Sequence substitutions in a minibinder against a GNAT acetyltransferase

The target is an acetyltransferase (GNAT) family protein from Halobacteria.

Target sequence: MDIEVRPAASPTEFRAALVVNRAAWRDAYAGILPDERLDAMTIPDGVELQERYDRATADGRSLLVAVDREPGAVVGFADALWTDDRKAFCERDDAELRAIYVDPDAQGSGVGTALLEAVIERAPSEFDRLVLETFTENRAARAFYEARGFERVGASAFEVDGKSYPTAVYARSV

Starting binder: MDVRVLRVEGDKIVAEVRYKGLTLVLDLRNRNRERRRISGRDYEVIRQYIEGDKAVVIVRLSDGEIREYSVYIEYYTWFLL

Structure prediction before any mutation:
């Protein structure tokens, strides 16, 4: 697989990233999140898609896509930010990795590592750490980050529909 | 009611937000550039609503200052809506 990692260039590529996100969530979180929650994931279009793309690519954010050059399909993405919209577990000098997801059919090809490396390379040098949260039950994600220099530094939660799903907070020097 | 304030924690408001069939607990961030912290006893909620994909709470402080606390909901549910 011949992968290029770069900033998303259009709302069309952003939409493709949202499709990857939905597929990856359904694959990774079956048995962790309710099926009803996973089945309710929708993909915006039109004005909503454009507005969300504009926010995802605004100053202080890094929205990267991984493109399989043959056939030119988006197979992964990453989203990072260093604005005031960072989650509360972030400190002033933290960049937040909000998401890395790879299409289930493209996993095991080094795409996730390439995306993470690009996030780190593109983050402004004034930020000292890259920080994220992942569900504590997502063993694959935790193993991925631990293998790449992240350490658990805290705990948080994802609260939806009256239920609290614990998350682990991970950080790495950058 | 689509936005309900639960508590204040530091310079944020924690709120329950009903959005596209989901009930979420989100941290709404101070959108004014002032860094003065708000205490749980020194504010009045004067509006709370969703506009587009943004959850908003407007408060009045005891000195008369009006503040907006808000978040784009996709920042918590990332790509879900």
């Amino acid at each position: 697989m011949d992968i290029e990692v770069r900033p998303a260039a259009s709302p069309t590529e952003f939409r493709a990233a949202l499709v990857v996100n939905r597929a990856a969530w359904r694959d990774a979180y079956a048995g962790i999140l309710p099926d009803e929650r996973l089945d309710a994931m929708t993909i915006p279009d039109g004005v909503e898609l454009q507005e969300r793309y504009d926010r995802a690519t605004a100053d202080g954010r890094s929205l990267l896509v991984a493109v399989d050059r043959e056939p030119g399909a988006v197979v992964g993405f990453a989203d990072a930010l260093w604005t005031d919209d960072r989650k509360a577990f972030c400190e002033r000098d933290d960049a937040e990795l909000r998401a890395i997801y790879v299409d289930p059919d493209a996993q095991g090809s080094g795409v996730g590592t390439a995306l993470l490396e690009a996030v780190i390379e593109r983050a402004p040098s004034e930020f000292d750490r890259l920080v994220l949260e992942t569900f504590t039950e997502n063993r694959a994600a935790r193993a991925f980050y631990e293998a790449r220099g992240f350490e658990r530094v805290g705990a948080s939660a994802f609260e939806v529909d009256g239920k609290s799903y614990p998350t682990a907070v991970y950080a790495r020097s950058v | 009611m689509d936005v309900r304030v639960l508590r204040v924690e530091g310079d944020k408001i924690v709120a329950e937000v009903r959005y596209k069939g989901l009930t979420l607990v989100l941290d709404l961030r101070n959108r004014n550039r002032e860094r003065r912290r708000i205490s749980g006893r020194d504010y009045e909620v004067i509006r709370q609503y969703i506009e587009g994909d943004k959850a908003v709470v407007i408060v009045r402080l005891s000195d008369g200052e009006i503040r907006e606390y808000s978040v784009y909901i996709e920042y918590y549910t990332w790509f879900l809506l």

All structures, and the effect of every sequence change, are computational predictions rather than measurements.

Mutant 1 combines R29D and F79E. The binder's strand residue R29 hydrogen-bonds to the backbone of target R86, and its loop residue F79 rests against target F14, L18 and F77. The predicted result is a loss in binding, so the parent stays. In a shifted pose, D29 lies near the like-charged target D85, and E79 pairs with target R98. Charge repulsion, lost hydrophobic contact or both may be responsible.

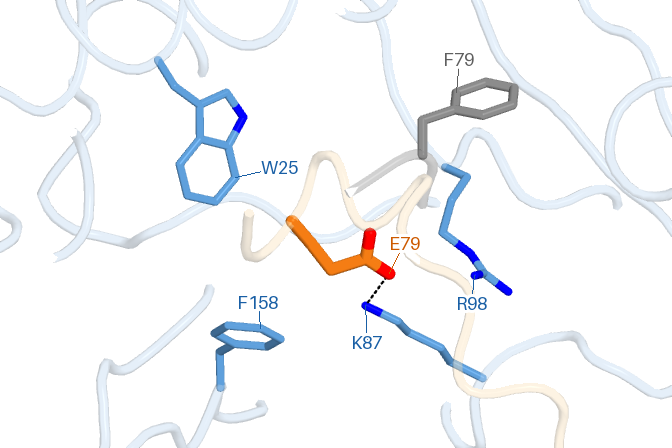
F79E near target W25, K87, R98 and F158, with the old binder laid onto the new pose (old side chain gray, new orange, target residues blue). The close-ups each come from a single predicted structure, whose polar contacts are dashed; the text counts only contacts that most of the models share.

Mutant 2 carries E74G, Y76K and L81W. In the binder's helix, E74 forms a salt bridge with target R55 and Y76 grazes target F158, while the terminal L81 has no stable partner. The substitutions appear, by prediction, to compromise binding severely and are dropped. No reliable pose emerges, so contacts cannot explain the result.

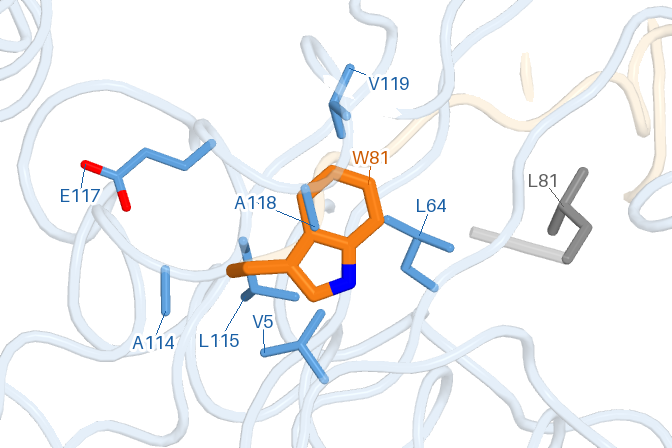
L81W laid onto the earlier pose, near target V5, L64, L115 and A118.

Mutant 3 is R31K, at a binder loop arginine that forms a salt bridge with target D85. We would expect binding on par with the parent's, and the parent stays. The shorter lysine keeps the charge but scarcely reaches D85, suggesting that this bridge contributes little.

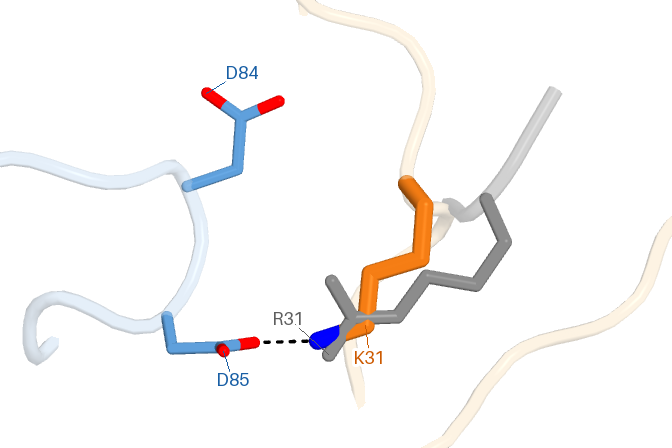
R31K beside target D84 and D85.

Mutant 4, E74W, replaces the helix glutamate paired with target R55. The binding prediction is essentially no change, and E74 is retained. The tryptophan lies against target F14, R52, R55 and A56, and binder R33 gains a salt bridge with target D84. These contacts may simply offset the lost ion pair.

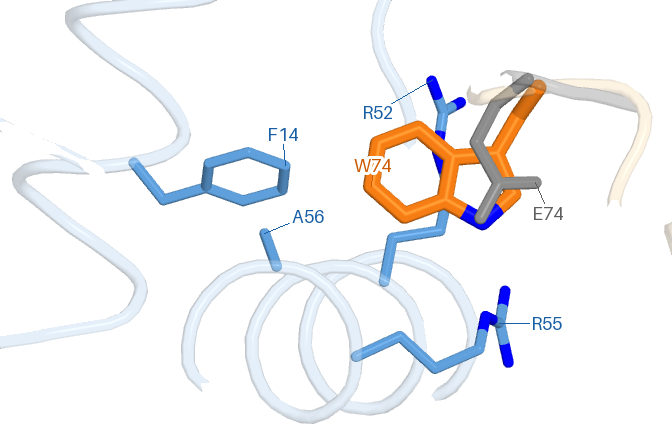
E74W with target F14, R52, R55 and A56.

Mutant 5 is D53L. This binder loop aspartate pairs with target R55 but also sits near the negative target E48. In the model the substitution appears neutral, and it is not kept. The pose shifts, placing leucine against target E51 and R52. Removing an attraction and a repulsion together may leave little net effect.

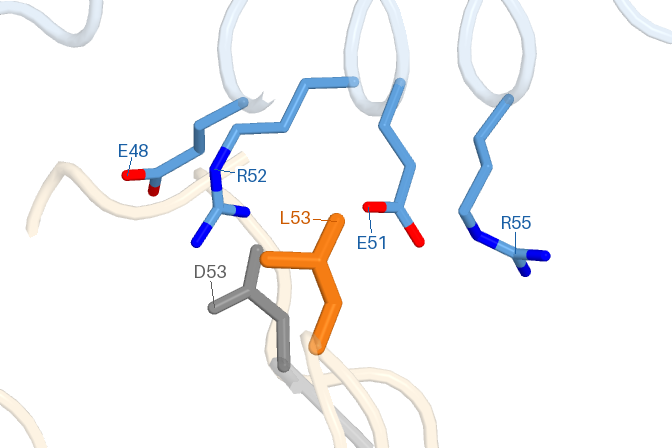
D53L among target E48, E51, R52 and R55.

Mutant 6 joins R29H and L81N. Binder R29 bonds to the backbone of target R86, and L81 makes no lasting contact. We would expect stronger binding than the parent's, and this mutant becomes the parent. H29 bonds to the backbone of target D84. N81 hydrogen-bonds to the target backbone at L97, R98 and I100, and also to target Y29, T134 and Y145. A small amide that both donates and accepts hydrogen bonds plausibly suits this polar site, although the two substitutions are not tested apart.

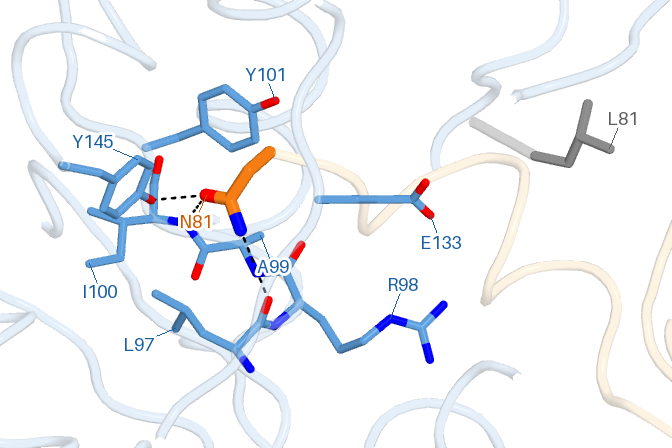
L81N near target L97 through Y101 and Y145, with the old binder laid onto the new pose.

Mutant 7 is T77I, at a binder helix residue whose backbone bonds to target R37. The predicted call is a gain in binding, and I77 is carried forward. Isoleucine preserves that bond and adds contact with target A40 and M41, while binder K20 picks up hydrogen bonds to target A40 and T42. The larger nonpolar side chain probably covers the alanine and methionine better than threonine can.

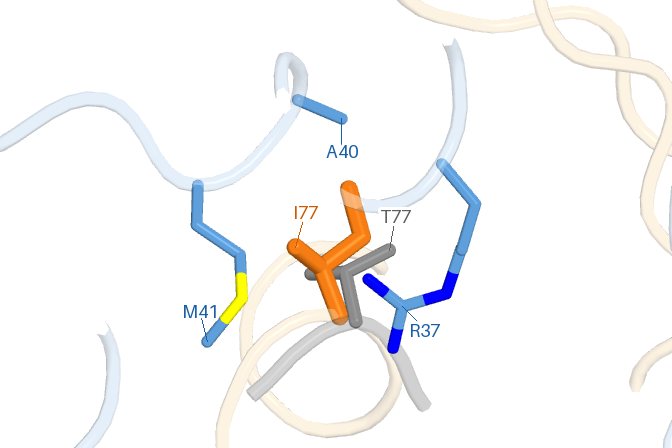
T77I beside target R37, A40 and M41.

Mutant 8 pairs D27S with Y76L. The binder's strand residue D27 only brushes target A88, while Y76 now leans on target K87 and bonds through its backbone to target R37. The pair is predicted to weaken binding and is discarded. The pose shifts, S27 has no consistent partner, and L76 only skims target N21, M41 and T42. The ring may help seat the helix, but either substitution could contribute.

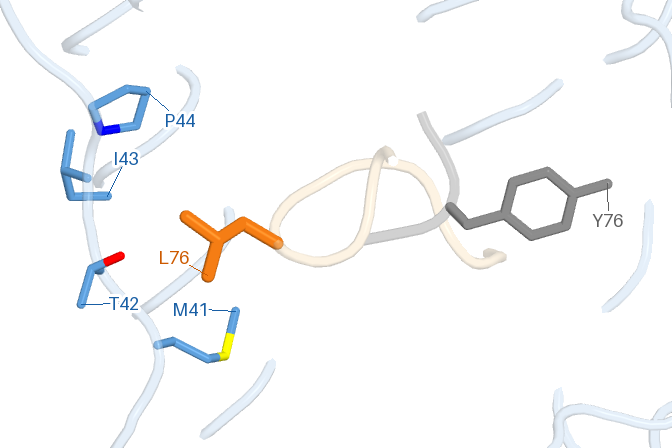
Y76L near target M41, T42, I43 and P44, with the old binder laid onto the new pose.

Mutant 9 combines Y76K and N81Y. Binder Y76 contacts target R37 and K87, and N81 holds its hydrogen-bond network around target R98. We would expect far weaker binding than the parent's, so both original residues stay. In a shifted pose, K76 makes only glancing contact with target W25, and Y81 lies against target V102 and G112. Tyrosine may be too bulky for the asparagine's site, and lysine may be unwelcome near the positive target R37 and K87.

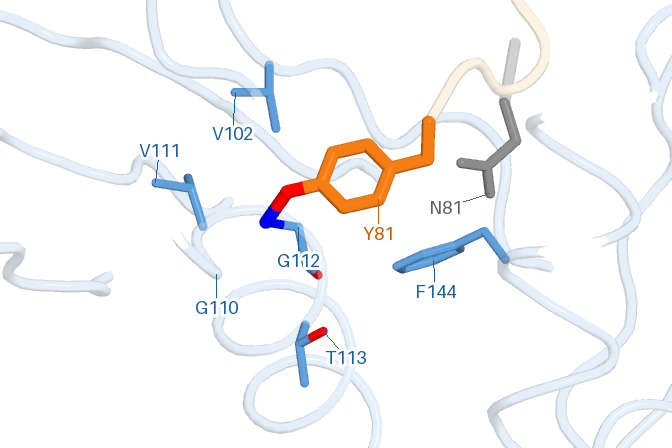
N81Y near target V102, G112 and F144, with the old binder laid onto the new pose.

Mutant 10 is I77R, replacing the binder isoleucine that covers target A40 and M41. The computed outcome is a loss in binding, and I77 stays. The binder shifts, leaving arginine in marginal contact with target R98. A long, positive side chain seems ill suited to a nonpolar patch bordered by target R37.

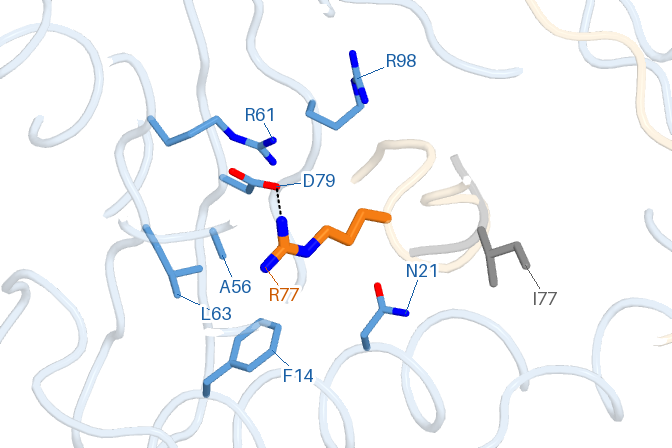
I77R near target N21, R61, D79 and R98, with the old binder laid onto the new pose.

Mutant 11 carries D27M, Y72K and Y75N. Binder D27 grazes target A88, and the strand residue Y72 rests on target R55. Helix residue Y75 lies against target R61 and R98 and hydrogen-bonds to target R61 and D79. Modelled binding falls sharply, and the parent stays. There is no dependable pose to interpret. Losing aromatic rings that lie against arginines is a possible cause, but no substitution is isolated.

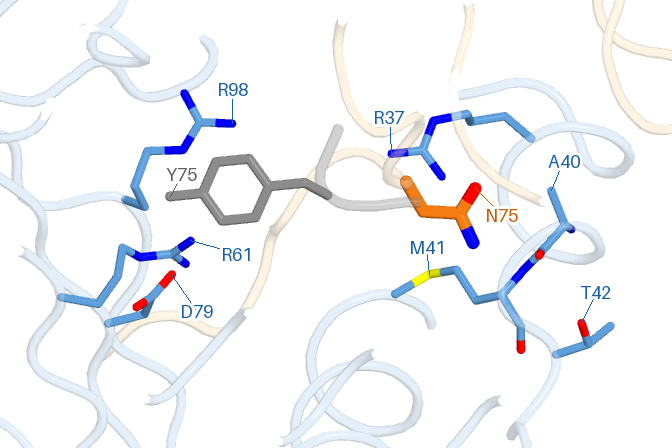
Y75N laid onto the earlier pose, near target R61, D79 and R98.

Mutant 12 combines K12Y, D27P and L80Y. The binder's strand residues K12 and D27 lightly touch the target loop around A88. Near the binder's end, L80 sits among target W25, E133, F135 and F158, with backbone bonds to target W25 and Y101. We would expect stronger binding than the parent's, and all three substitutions are adopted. Y12 rests on target A88, while P27 has no regular partner. Y80 keeps the leucine's contacts, reaches target K87 and hydrogen-bonds to target E133. A ring with a hydroxyl plausibly suits this aromatic site with its acidic neighbor, though the credit cannot be divided.

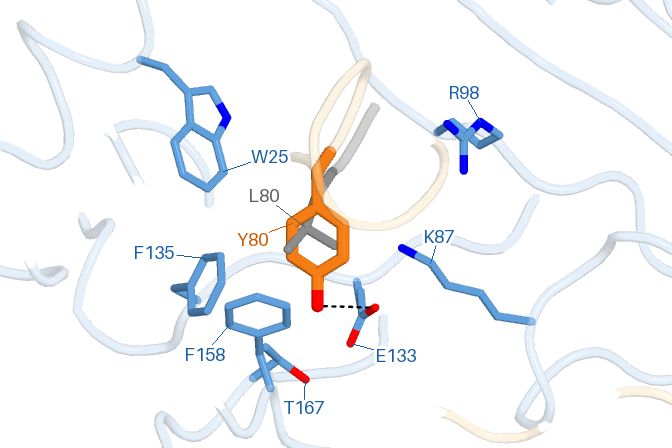
L80Y among target W25, K87, E133, F135 and F158.

Mutant 13 is L22R, at a binder strand leucine nestled against target E36, R37, A40 and V160. A large loss in binding is predicted, and L22 stays. The arginine forms a salt bridge with target D161 and bonds to the backbone of target E36, but gives up target R37 and A40. Binder Y76 also loses its hold on target R37 and F158. The new ion pair apparently cannot replace a close nonpolar fit.

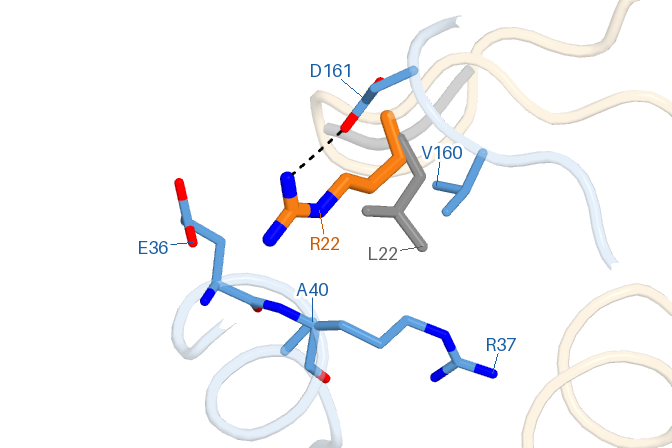
L22R with target E36, R37, A40, V160 and D161.

Mutant 14 is K20R, at a binder loop lysine that hydrogen-bonds to target T42. Binding appears essentially unchanged in the model, and K20 is retained. Arginine pairs with target E48 but also approaches the positive target R52, so attraction and repulsion may roughly cancel.

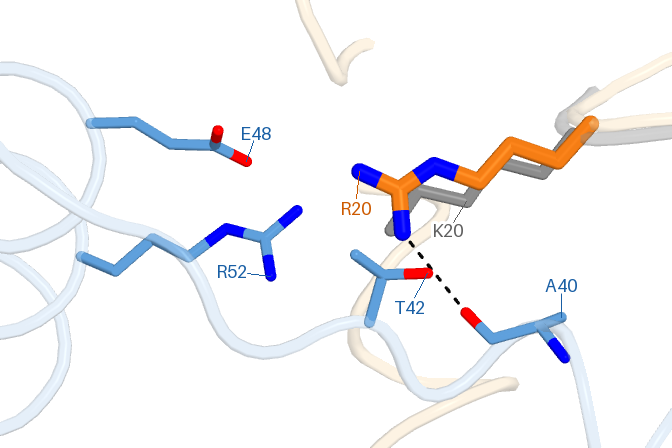
K20R near target A40, T42, E48 and R52.

Mutant 15 is W78I. In the binder's terminal loop, W78 fits among target L18, N21, R22, M41, T42 and I43, with a backbone bond to target R98. We would expect much weaker binding than the parent's, and W78 stays. Isoleucine only brushes target L18, N21, W25 and R37, and the binder's neighboring Y76 and I77 lose contacts too. Hydrophobicity alone seems insufficient here, where the broad indole ring probably anchors the whole segment.

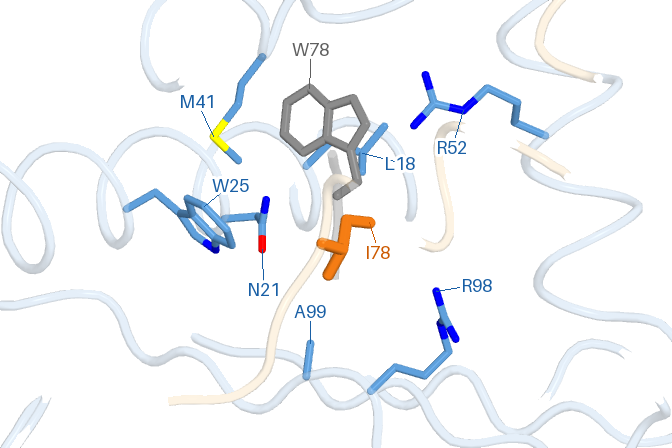
W78I near target L18, N21, W25 and M41.

Mutant 16 combines I77T and N81L, restoring two starting residues. Binder I77 contacts target R37, A40 and M41, and N81 bonds to target Y29, R98, I100, Y101, T134 and Y145. The predicted call is a loss in binding, so the parent stays. T77 just grazes target F158, and L81 lies against target E133 and F135 without the hydrogen bonds. Mutant 7 already favors isoleucine over threonine, and the missing polar network may add to the cost.

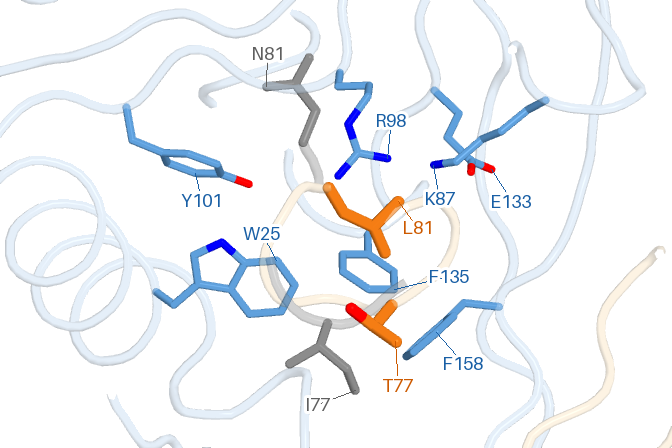
N81L and I77T, with target W25, R98, Y101, E133, F135 and F158.

Mutant 17 carries Y72P, W78M and N81W. Binder Y72 rests on target R55, W78 fills the site between target L18 and M41, and N81 bonds around target R98. The substitutions are predicted to impair binding severely and are rejected. No trustworthy pose is found, so the cause is uncertain, although the result agrees with earlier losses on replacing W78 or N81.

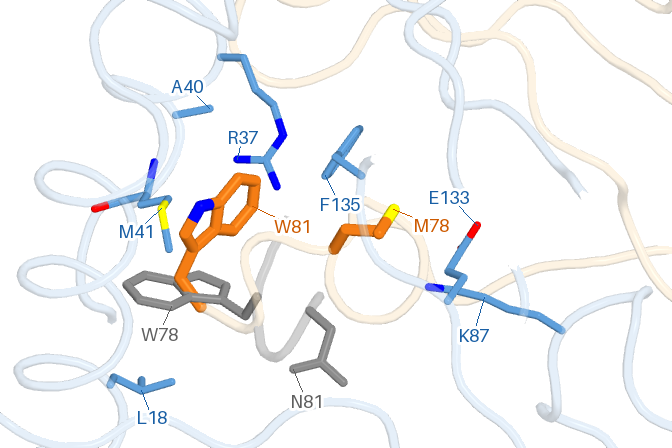
N81W and W78M laid onto the earlier pose, near target L18, M41, E133 and F135.

The best design overall is mutant 12, which carries K12Y, D27P, R29H, T77I, L80Y and L81N. It has a confidently modelled interface and is predicted to bind far better than the starting binder.

Final binder: MDVRVLRVEGDYIVAEVRYKGLTLVLPLHNRNRERRRISGRDYEVIRQYIEGDKAVVIVRLSDGEIREYSVYIEYYIWFYN

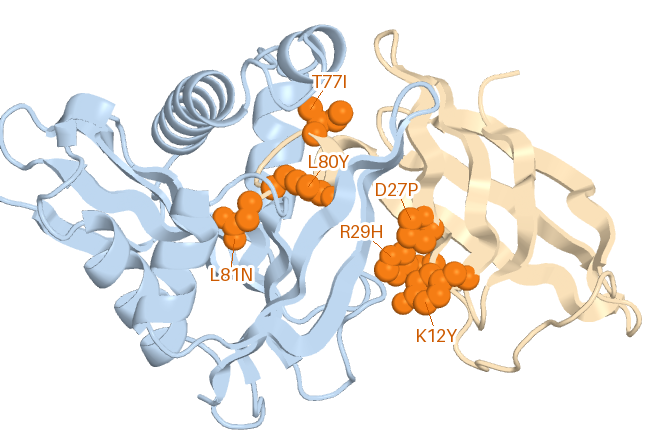
The final complex, with the target pale blue, the binder pale orange and side chains that differ from the start as orange spheres.

The predictions favor an interface carried by binder positions 75 to 81, supported by the strand at 22 to 25, which makes backbone hydrogen bonds to target E159 and D161. Single substitutions give the firmest guidance: tryptophan at 78 for the site around target L18 and M41, isoleucine at 77 against target A40 and M41, and leucine at 22 against target R37, A40 and V160.

Evidence from combined substitutions is less certain. It favors phenylalanine at 79 against target F14, L18 and F77, tyrosine at 80 among target W25, E133 and F135, and a small polar asparagine at 81 beside the backbone of target R98 to I100. It also supports keeping tyrosine at 75 and 76, against target R61 and K87 respectively.

Binder positions 20, 31, 53 and 74 tolerate the substitutions tried, and rearranging their salt bridges brings no predicted benefit. The changes to avoid are arginine at 22 or 77, a smaller side chain at 78 and, more tentatively, a charge at 76 or 79 or a bulky hydrophobic residue at 81.